Nanobody variants against a bacterial rRNA methyltransferase

The target was bacterial 23S rRNA (cytidine1920-2'-O)/16S rRNA (cytidine1409-2'-O)-methyltransferase: MAKTRVDQMLVDRGLAESRTRAQALIMAGLVFAGTRKVDKPGQTLAEDVALDVRGRDHPWVSRGGIKLAHGLDHFGWDVTDTVAIDVGSSTGGFTDVLLSRGAARVYAVDSGTNQLAWKLRQDPRVVVHEQTSARILTAAHIPEPVDLIVCDASFIGLAKVLERPMSFATPGARLLALIKPQFEAGRSEVGKGGVVRDPEVRTRVCDAVVAWLSASGWPVSGVVESPITGPEGNVEYLVAAIRD

The starting binder was a 125-residue nanobody: EVQLVESGGGVVQPGRSLRLSCAASGFTISKYNMHWVRQAPGKGLEWIGNILRIGLAVYNPSLKSLVTISRDDSTNTLYLQMNSLRAEDTAIYYCARPGGKKYHSGPVTDGLAYWGKGTLVTVSS

Backbone model:
């Protein structure tokens, strides 16, 4: 039986977002192998060991799933049997939500390397495109029309990152994306710590995204504040649109 | 003082059109995302849509083919055009403004601090 570090196993199984988070959970006494508490992050265990993490505040591979679940619930969107692109998939919080709610296929696209949780990589409904910018997607990457686009991308404005993914959508396709003011606003409008604190700037950013989507043939259904802030404390928003 | 006064309601036959007005005073209407909301008898509030400060309207998807929101900045007045009215469109219609600088677009009404008294529309044959 092969043995692996328990902190890596937690990440691989989607029970922690990162090895740093896995180590914190272990040190807090929240990780169990069967009934046995795991107290050393570097401890190796058999790869098939049953692991349990207690006290989690969400069921997905990352807290990002909280954002998408909120958006889907708020707008009343059923994703059963959808073909989706997850733009900026990272660890896969959005992909995890889509799969748990019955999506038929998810194209998990991210520019980074080896970020997607192992349980998602193994799901036959997931097509992984890591080391792949959403801006250069081709028919080889996405060989079918999509009916849902979700996006939690960082360090880029939505207009830039979504233009190419939107080209794969059919009429009636849905879009649910994070508006992140810190990545839409001008440099002078982003305050200390990379936080956009001025509500007027946040309003202008949201208006601009709504206008861009409308002009692109994607009339907006609404914008709702995200239930959680970004890592730096930025207030973020979910925008929902339906392609003409 | 912020005031919103709706008008143009009344009894109308199914299939007809109706235009509601909302006269705003105490603030400049083009500086806020202005909203229309309705409440049918025995039902909760239903968001109809809003018009952004930049003049672009955003609609509840279930109503977007039936309604148009517009604004006349020179008269500080918000409008709701409703077409092909149905019995289920019977409701009190309110215009509303956000209370602060929180962004409000979509089916969220709890951030709308200033409301008119409403105007009743009855769609009846």
């Amino acid at each position: 039986m092969a043995k692996t570090r328990v902190d890596q196993m937690l990440v691989d199984r989607g029970l922690a977002e990162s090895r740093t988070r896995a180590q914190a959970l272990i040190m807090a006494g929240l990780v169990f192998a069967g009934t046995r508490k795991v107290d050393k992050p570097g401890q190796t265990l058999a790869e098939d060991v049953a692991l349990d993490v207690r006290g989690r505040d969400h069921p997905w591979v990352s807290r990002g799933g909280i954002k998408l679940a909120h958006g889907l619930d708020h707008f009343g969107w059923d994703v059963t049997d959808t073909v989706a692109i997850d733009v900026g998939s990272s660890t896969g919080g959005f992909t995890d939500v889509l799969l748990s709610r019955g999506a038929a296929r998810v194209y998990a696209v991210d520019s980074g390397t080896n970020q997607l949780a192992w349980k998602l990589r193994q799901d036959p409904r997931v097509v992984v495109h890591e080391q792949t910018s959403a801006r250069i997607l081709t028919a080889a990457h996405i060989p079918e029309p999509v009916d849902l686009i979700v996006c939690d991308a960082s360090f880029i404005g939505l207009a830039k990152v979504l233009e190419r993914p939107m080209s794969f959508a059919t009429p009636g396709a849905r879009l649910l994306a994070l508006i992140k003011p810190q990545f839409e606003a001008g440099r002078s409008e982003v305050g200390k710590g990379g936080v956009v604190r001025d509500p007027e700037v946040r309003t202008r950013v949201c208006d601009a995204v709504v206008a861009w989507l409308s002009a692109s043939g994607w009339p907006v259904s609404g914008v709702v504040e995200s239930p959680i802030t970004g890592p730096e404390g930025n207030v973020e928003y979910l925008v929902a649109a339906i392609r003409d | 003082e912020v005031q919103l006064v709706e008008s143009g309601g009344g009894v109308v036959q199914p299939g007809r059109s109706l235009r509601l007005s909302c006269a705003a005073s105490g603030f400049t209407i083009s500086k806020y995302n202005m909203h229309w909301v309705r409440q049918a008898p025995g039902k909760g509030l239903e968001w109809i849509g809003n018009i952004l400060r930049i003049g672009l309207a955003v609609y509840n998807p279930s109503l977007k083919s039936l309604v148009t929101i517009s604004r006349d900045d020179s008269t500080n007045t918000l409008y709701l055009q409703m077409n092909s009215l149905r019995a289920e469109d019977t409701a009190i219609y309110y215009c509303a403004r956000p209370g602060g600088k929180k962004y409000h677009s979509g089916p969220v009404t709890d951030g709308l601090a200033y409301w008119g008294k409403g105007t009743l529309v009855t769609v009846s044959s």

The site comprised a target helix spanning Pro199 to Ser214, a strand from Ser221 to Glu225, and nearby His74, Phe75 and Tyr237. The nanobody's CDR2 lay mainly against the helix, while CDR3 reached both helix and strand. Numbering is sequential along each chain and follows no antibody scheme. Every structure and outcome here was computed, and none was measured. Each candidate carried mutations in the binder and was compared with the template, the best design up to that point.

The first candidate, p.His104Tyr/p.Ser105Val, was far superior by the score and became the template. Binder Ser105 had formed a backbone hydrogen bond with target Val223. Valine, which suits extended strands, kept that bond and added packing against target Gly222 and Val223. Binder His104 had lacked a stable partner, and its replacement only grazed target Val223. Some CDR2 contacts with the helix were lost. Better strand packing plausibly outweighed them, although neither mutation could be credited alone.

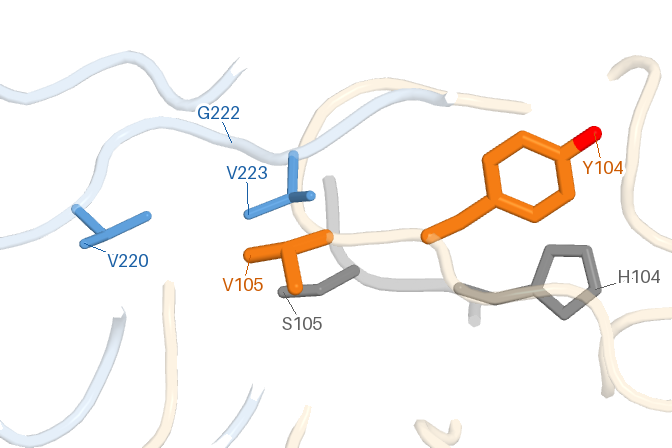
The site of p.His104Tyr/p.Ser105Val, with old side chains in gray, new ones in orange, and target Val220, Gly222 and Val223 in blue. Throughout, dashed lines are the polar contacts of just the one model drawn; the text goes by what most predictions agree on, which may be fewer bonds.

Next, p.Val105Thr proved inferior and was discarded. Threonine has nearly the shape of valine and preserved the same packing and backbone bond, while the lost CDR2 contacts returned. The contacts therefore did not explain the decline. Possibly a hydroxyl was less welcome than a methyl group against this nonpolar stretch of strand.

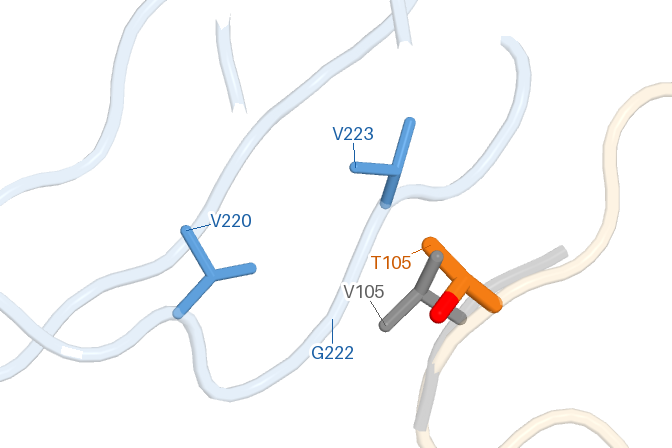
Mutation p.Val105Thr beside target Val220, Gly222 and Val223.

With p.Gly106Tyr/p.Val108Ser, the design became far inferior by the score. Binder Gly106 had only brushed the strand, whereas tyrosine packed against target Gly222 and Val223 and bonded to the latter's backbone. Serine gave up binder Val108's faint contact with target His74. The nanobody also shifted, breaking the hydrogen bonds from binder Val105 to target Val223 and from binder Tyr103 to target Asp207. The new contacts apparently did not repay that rearrangement.

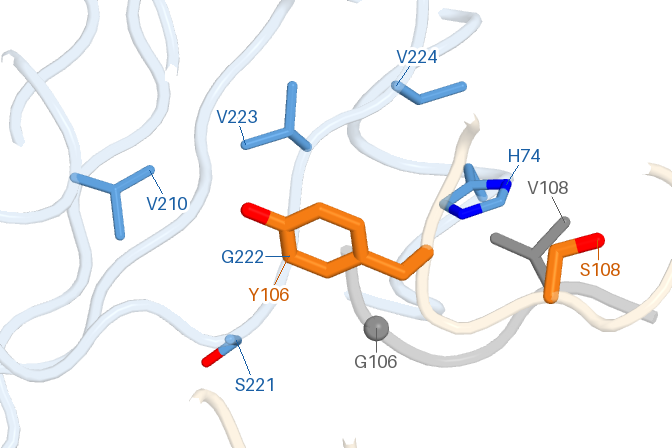
Mutations p.Gly106Tyr/p.Val108Ser with target His74, Val210 and Ser221 to Val224.

The pair p.Tyr103Val/p.Pro107Ser was also far inferior. In the template, binder Tyr103 lay against target Thr203, Cys206 and Val223 and hydrogen-bonded to Asp207, while binder Pro107 engaged target His74 and Phe75. The candidate could not be placed reliably on the target. Valine may have been too short to bridge helix and strand, and serine may have loosened the loop, but these effects were not separated.

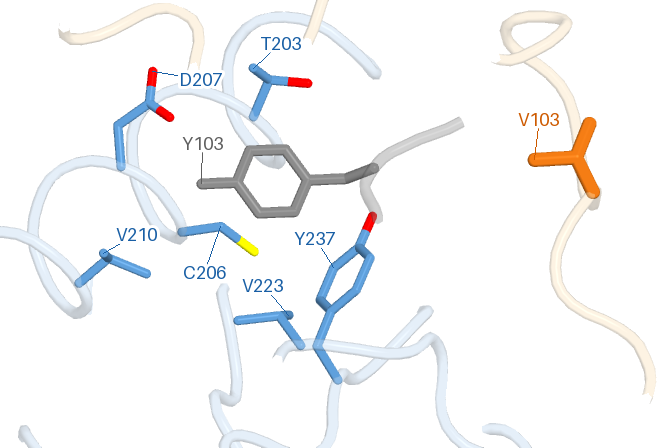
Mutation p.Tyr103Val, overlaid on the template's pose, near target Thr203, Cys206, Asp207 and Val223.

By the score, p.Arg53Ser/p.Val105Tyr was far inferior to the template. Binder Arg53 had formed salt bridges with target Glu200 and Asp207, and binder Val105 had fitted against the strand. No trustworthy binding arrangement emerged. Losing the charge, crowding the strand with a ring, or both could have been responsible.

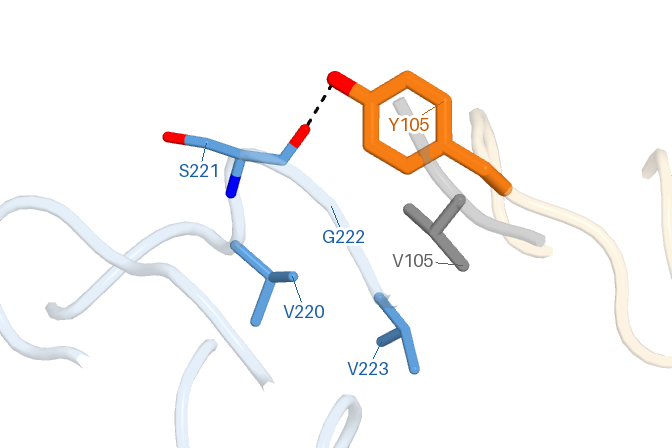
Mutation p.Val105Tyr alongside target Val220 to Val223.

The single mutation p.Ile54Val gave an inferior candidate. Binder Ile54 had rested on target Asp207 and Ala211, but valine, one carbon smaller, held no lasting contact. Binder Leu56 gained packing along the helix, which seemingly did not compensate.

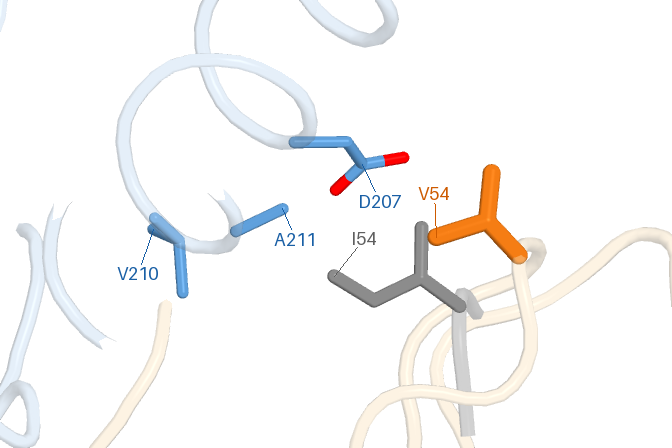
Mutation p.Ile54Val facing target Asp207, Val210 and Ala211.

Candidate p.Leu52Lys/p.Lys102Arg came out far inferior. Binder Leu52 had covered target Val210, and binder Lys102 had just reached target Glu225. The modelled complex was too uncertain to assign new contacts. Placing a charge against nonpolar Val210 was a plausible cost, though the arginine could also have contributed.

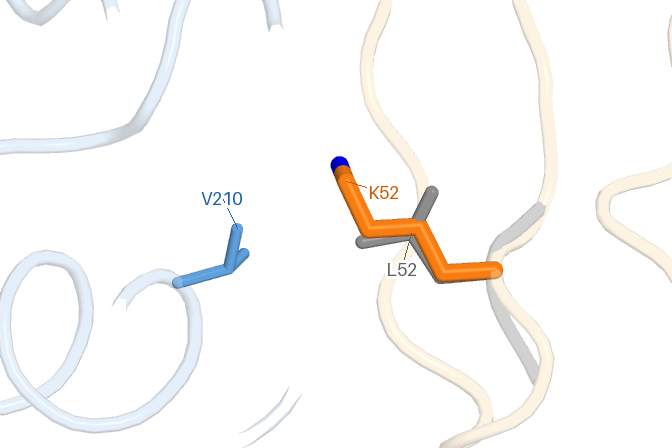
Mutation p.Leu52Lys, superimposed on the template's pose, beside target Val210.

Introducing p.Ile54Leu left the design far inferior by the score. Leucine lost the packing on target Asp207 and Ala211, although binder Asn33 and Leu56, respectively, picked up contacts with those residues. Leucine matches isoleucine in size but branches farther from the backbone. Together with the valine result, this suggested that the position needed both isoleucine's reach and its shape.

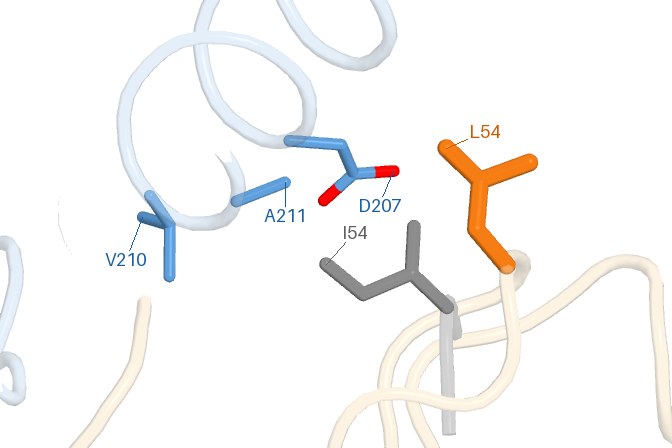
Mutation p.Ile54Leu with target Asp207, Val210 and Ala211.

Mutation p.Tyr104Phe was superior, and the template now carried Phe104 and Val105. Both rings merely skimmed target Val223, so the contacts offered no explanation. The hydroxyl was apparently dispensable at this position.

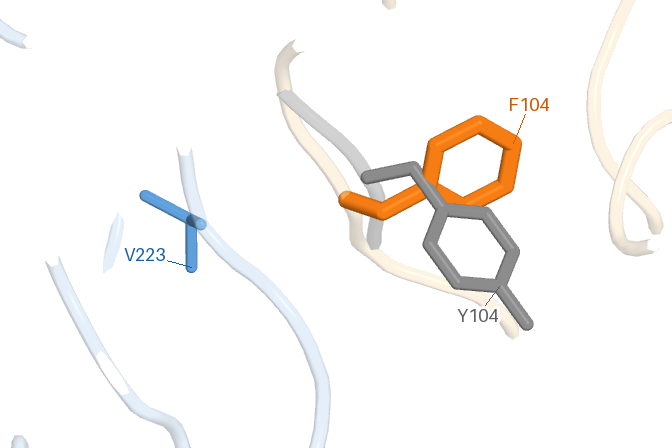
Mutation p.Tyr104Phe next to target Val223.

Against this template, p.Tyr103Met/p.Val105Trp was far inferior. The prediction settled on no dependable pose. Methionine lacks the ring and hydroxyl with which binder Tyr103 had engaged the helix, and tryptophan is much bulkier than the valine that had lain on the strand. Either change might have disrupted the fit.

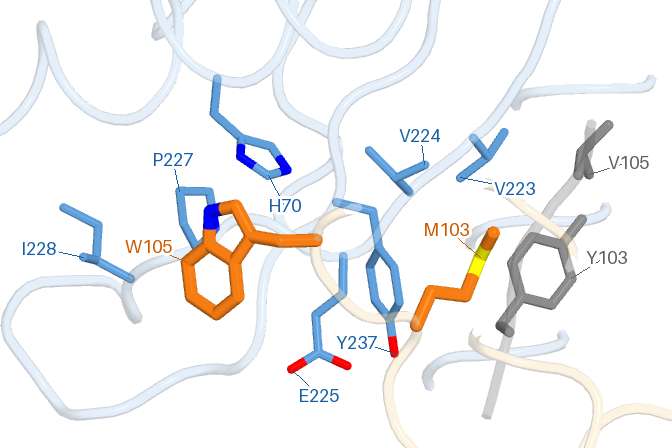
Mutations p.Tyr103Met/p.Val105Trp, laid over the template's pose, with target His70, Val223 to Glu225, Pro227, Ile228 and Tyr237.

For p.Tyr103Phe, the outcome was far inferior by the score. The ring still contacted target Thr203, Cys206 and Val223 and added Tyr237, but the hydrogen bond to target Asp207 disappeared. Since only a hydroxyl had been removed, that bond was probably important. The same chemical change thus had opposite effects at binder positions 103 and 104.

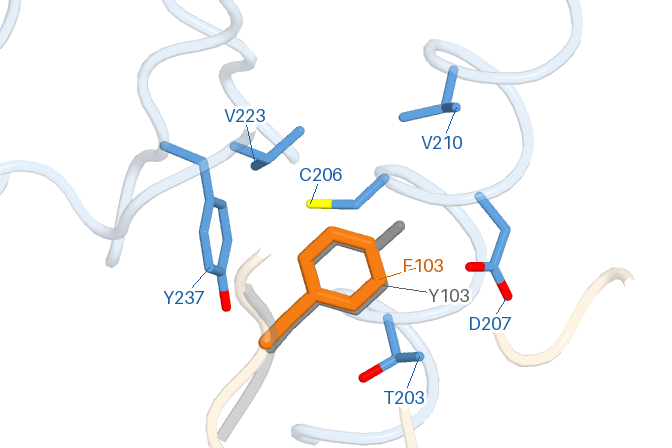
Mutation p.Tyr103Phe among target Thr203, Cys206, Asp207, Val223 and Tyr237.

On its own, p.Arg53Ser was inferior. Serine hydrogen-bonded to target Asp207, but the salt bridges to target Glu200 and Asp207 and the packing on Thr203 were gone. Binder Ile54 also lost touch with target Ala211. Despite some gains nearby, a short neutral side chain seemed a poorer match for this acidic patch than a long positive one.

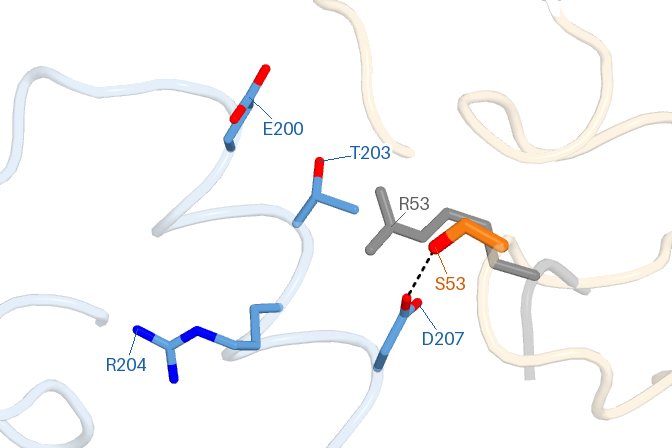
Mutation p.Arg53Ser opposite target Glu200, Thr203, Arg204 and Asp207.

The combination p.Lys101Gly/p.Val108Gly was superior by the score, and both mutations were carried forward. Binder Lys101 had packed against target Pro199, whereas glycine only grazed target Pro199 and Arg202. Binder position 108 lost its light contacts with target His74 and Val224. Meanwhile, binder Arg53, Tyr103 and Phe104 gained packing on target Asp207, Tyr237 and Val224, respectively. Smaller, more flexible residues may have let CDR3 settle, though the share of each mutation remained unknown.

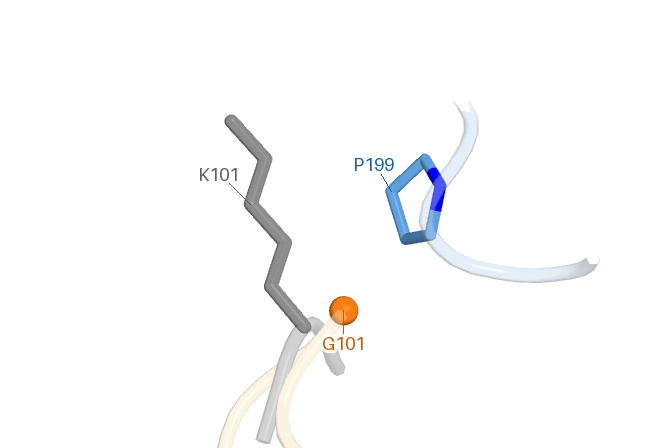
Mutation p.Lys101Gly near target Pro199.

Made on that template, p.Tyr103Leu was far inferior. Binder Tyr103 had contacted target Thr203, Cys206, Val223 and Tyr237 while bonding to Asp207, and with leucine no credible placement was found. As with phenylalanine, hydrophobic character alone appeared insufficient.

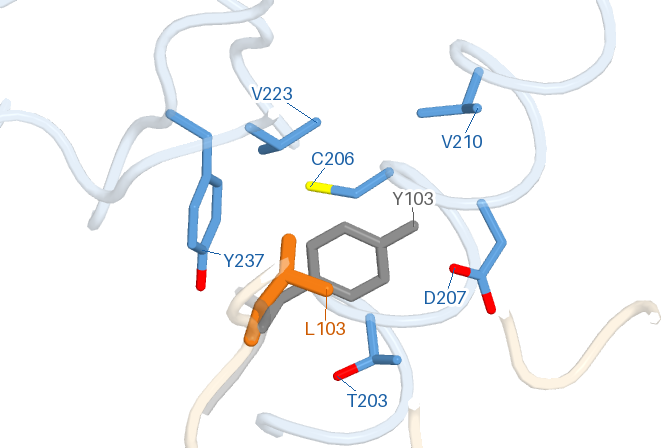
Mutation p.Tyr103Leu, placed on the template's pose, amid target Thr203, Cys206, Asp207, Val223 and Tyr237.

The best design overall, far superior to the start by the score and with a confidently predicted interface, carried p.Lys101Gly/p.His104Phe/p.Ser105Val/p.Val108Gly: EVQLVESGGGVVQPGRSLRLSCAASGFTISKYNMHWVRQAPGKGLEWIGNILRIGLAVYNPSLKSLVTISRDDSTNTLYLQMNSLRAEDTAIYYCARPGGGKYFVGPGTDGLAYWGKGTLVTVSS

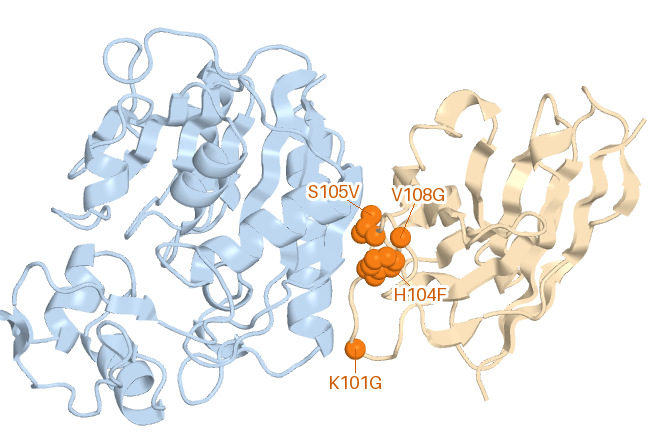
The final complex, with the target in pale blue, the binder in pale orange, and side chains that differ from the start as orange spheres.

The predictions favored a binder that engaged the target's helix and strand together. Binder position 103 called for tyrosine, with its ring between the two and its hydroxyl available to target Asp207. Along the helix, the preferred binder residues were a positive Arg53 facing target Glu200 and Asp207, and Ile54 against target Asp207 and Ala211. Nonpolar Leu52 of the binder covered target Val210, although it was never varied alone.

At the strand, the predictions favored a compact, nonpolar valine at binder position 105, backbone-bonded to target Val223, with phenylalanine at 104. Binder Gly106 shared in that backbone pairing, Pro107 met target His74 and Phe75, and binder Lys102 formed a salt bridge with target Glu225. Glycines at binder positions 101 and 108 were favored as a pair. The changes to avoid were losing the hydroxyl at 103, removing the charge at 53, reshaping 54 and putting threonine at 105. Large rings at 105 or 106 and lysine at 52 were also disfavored, but only on the evidence of paired mutations.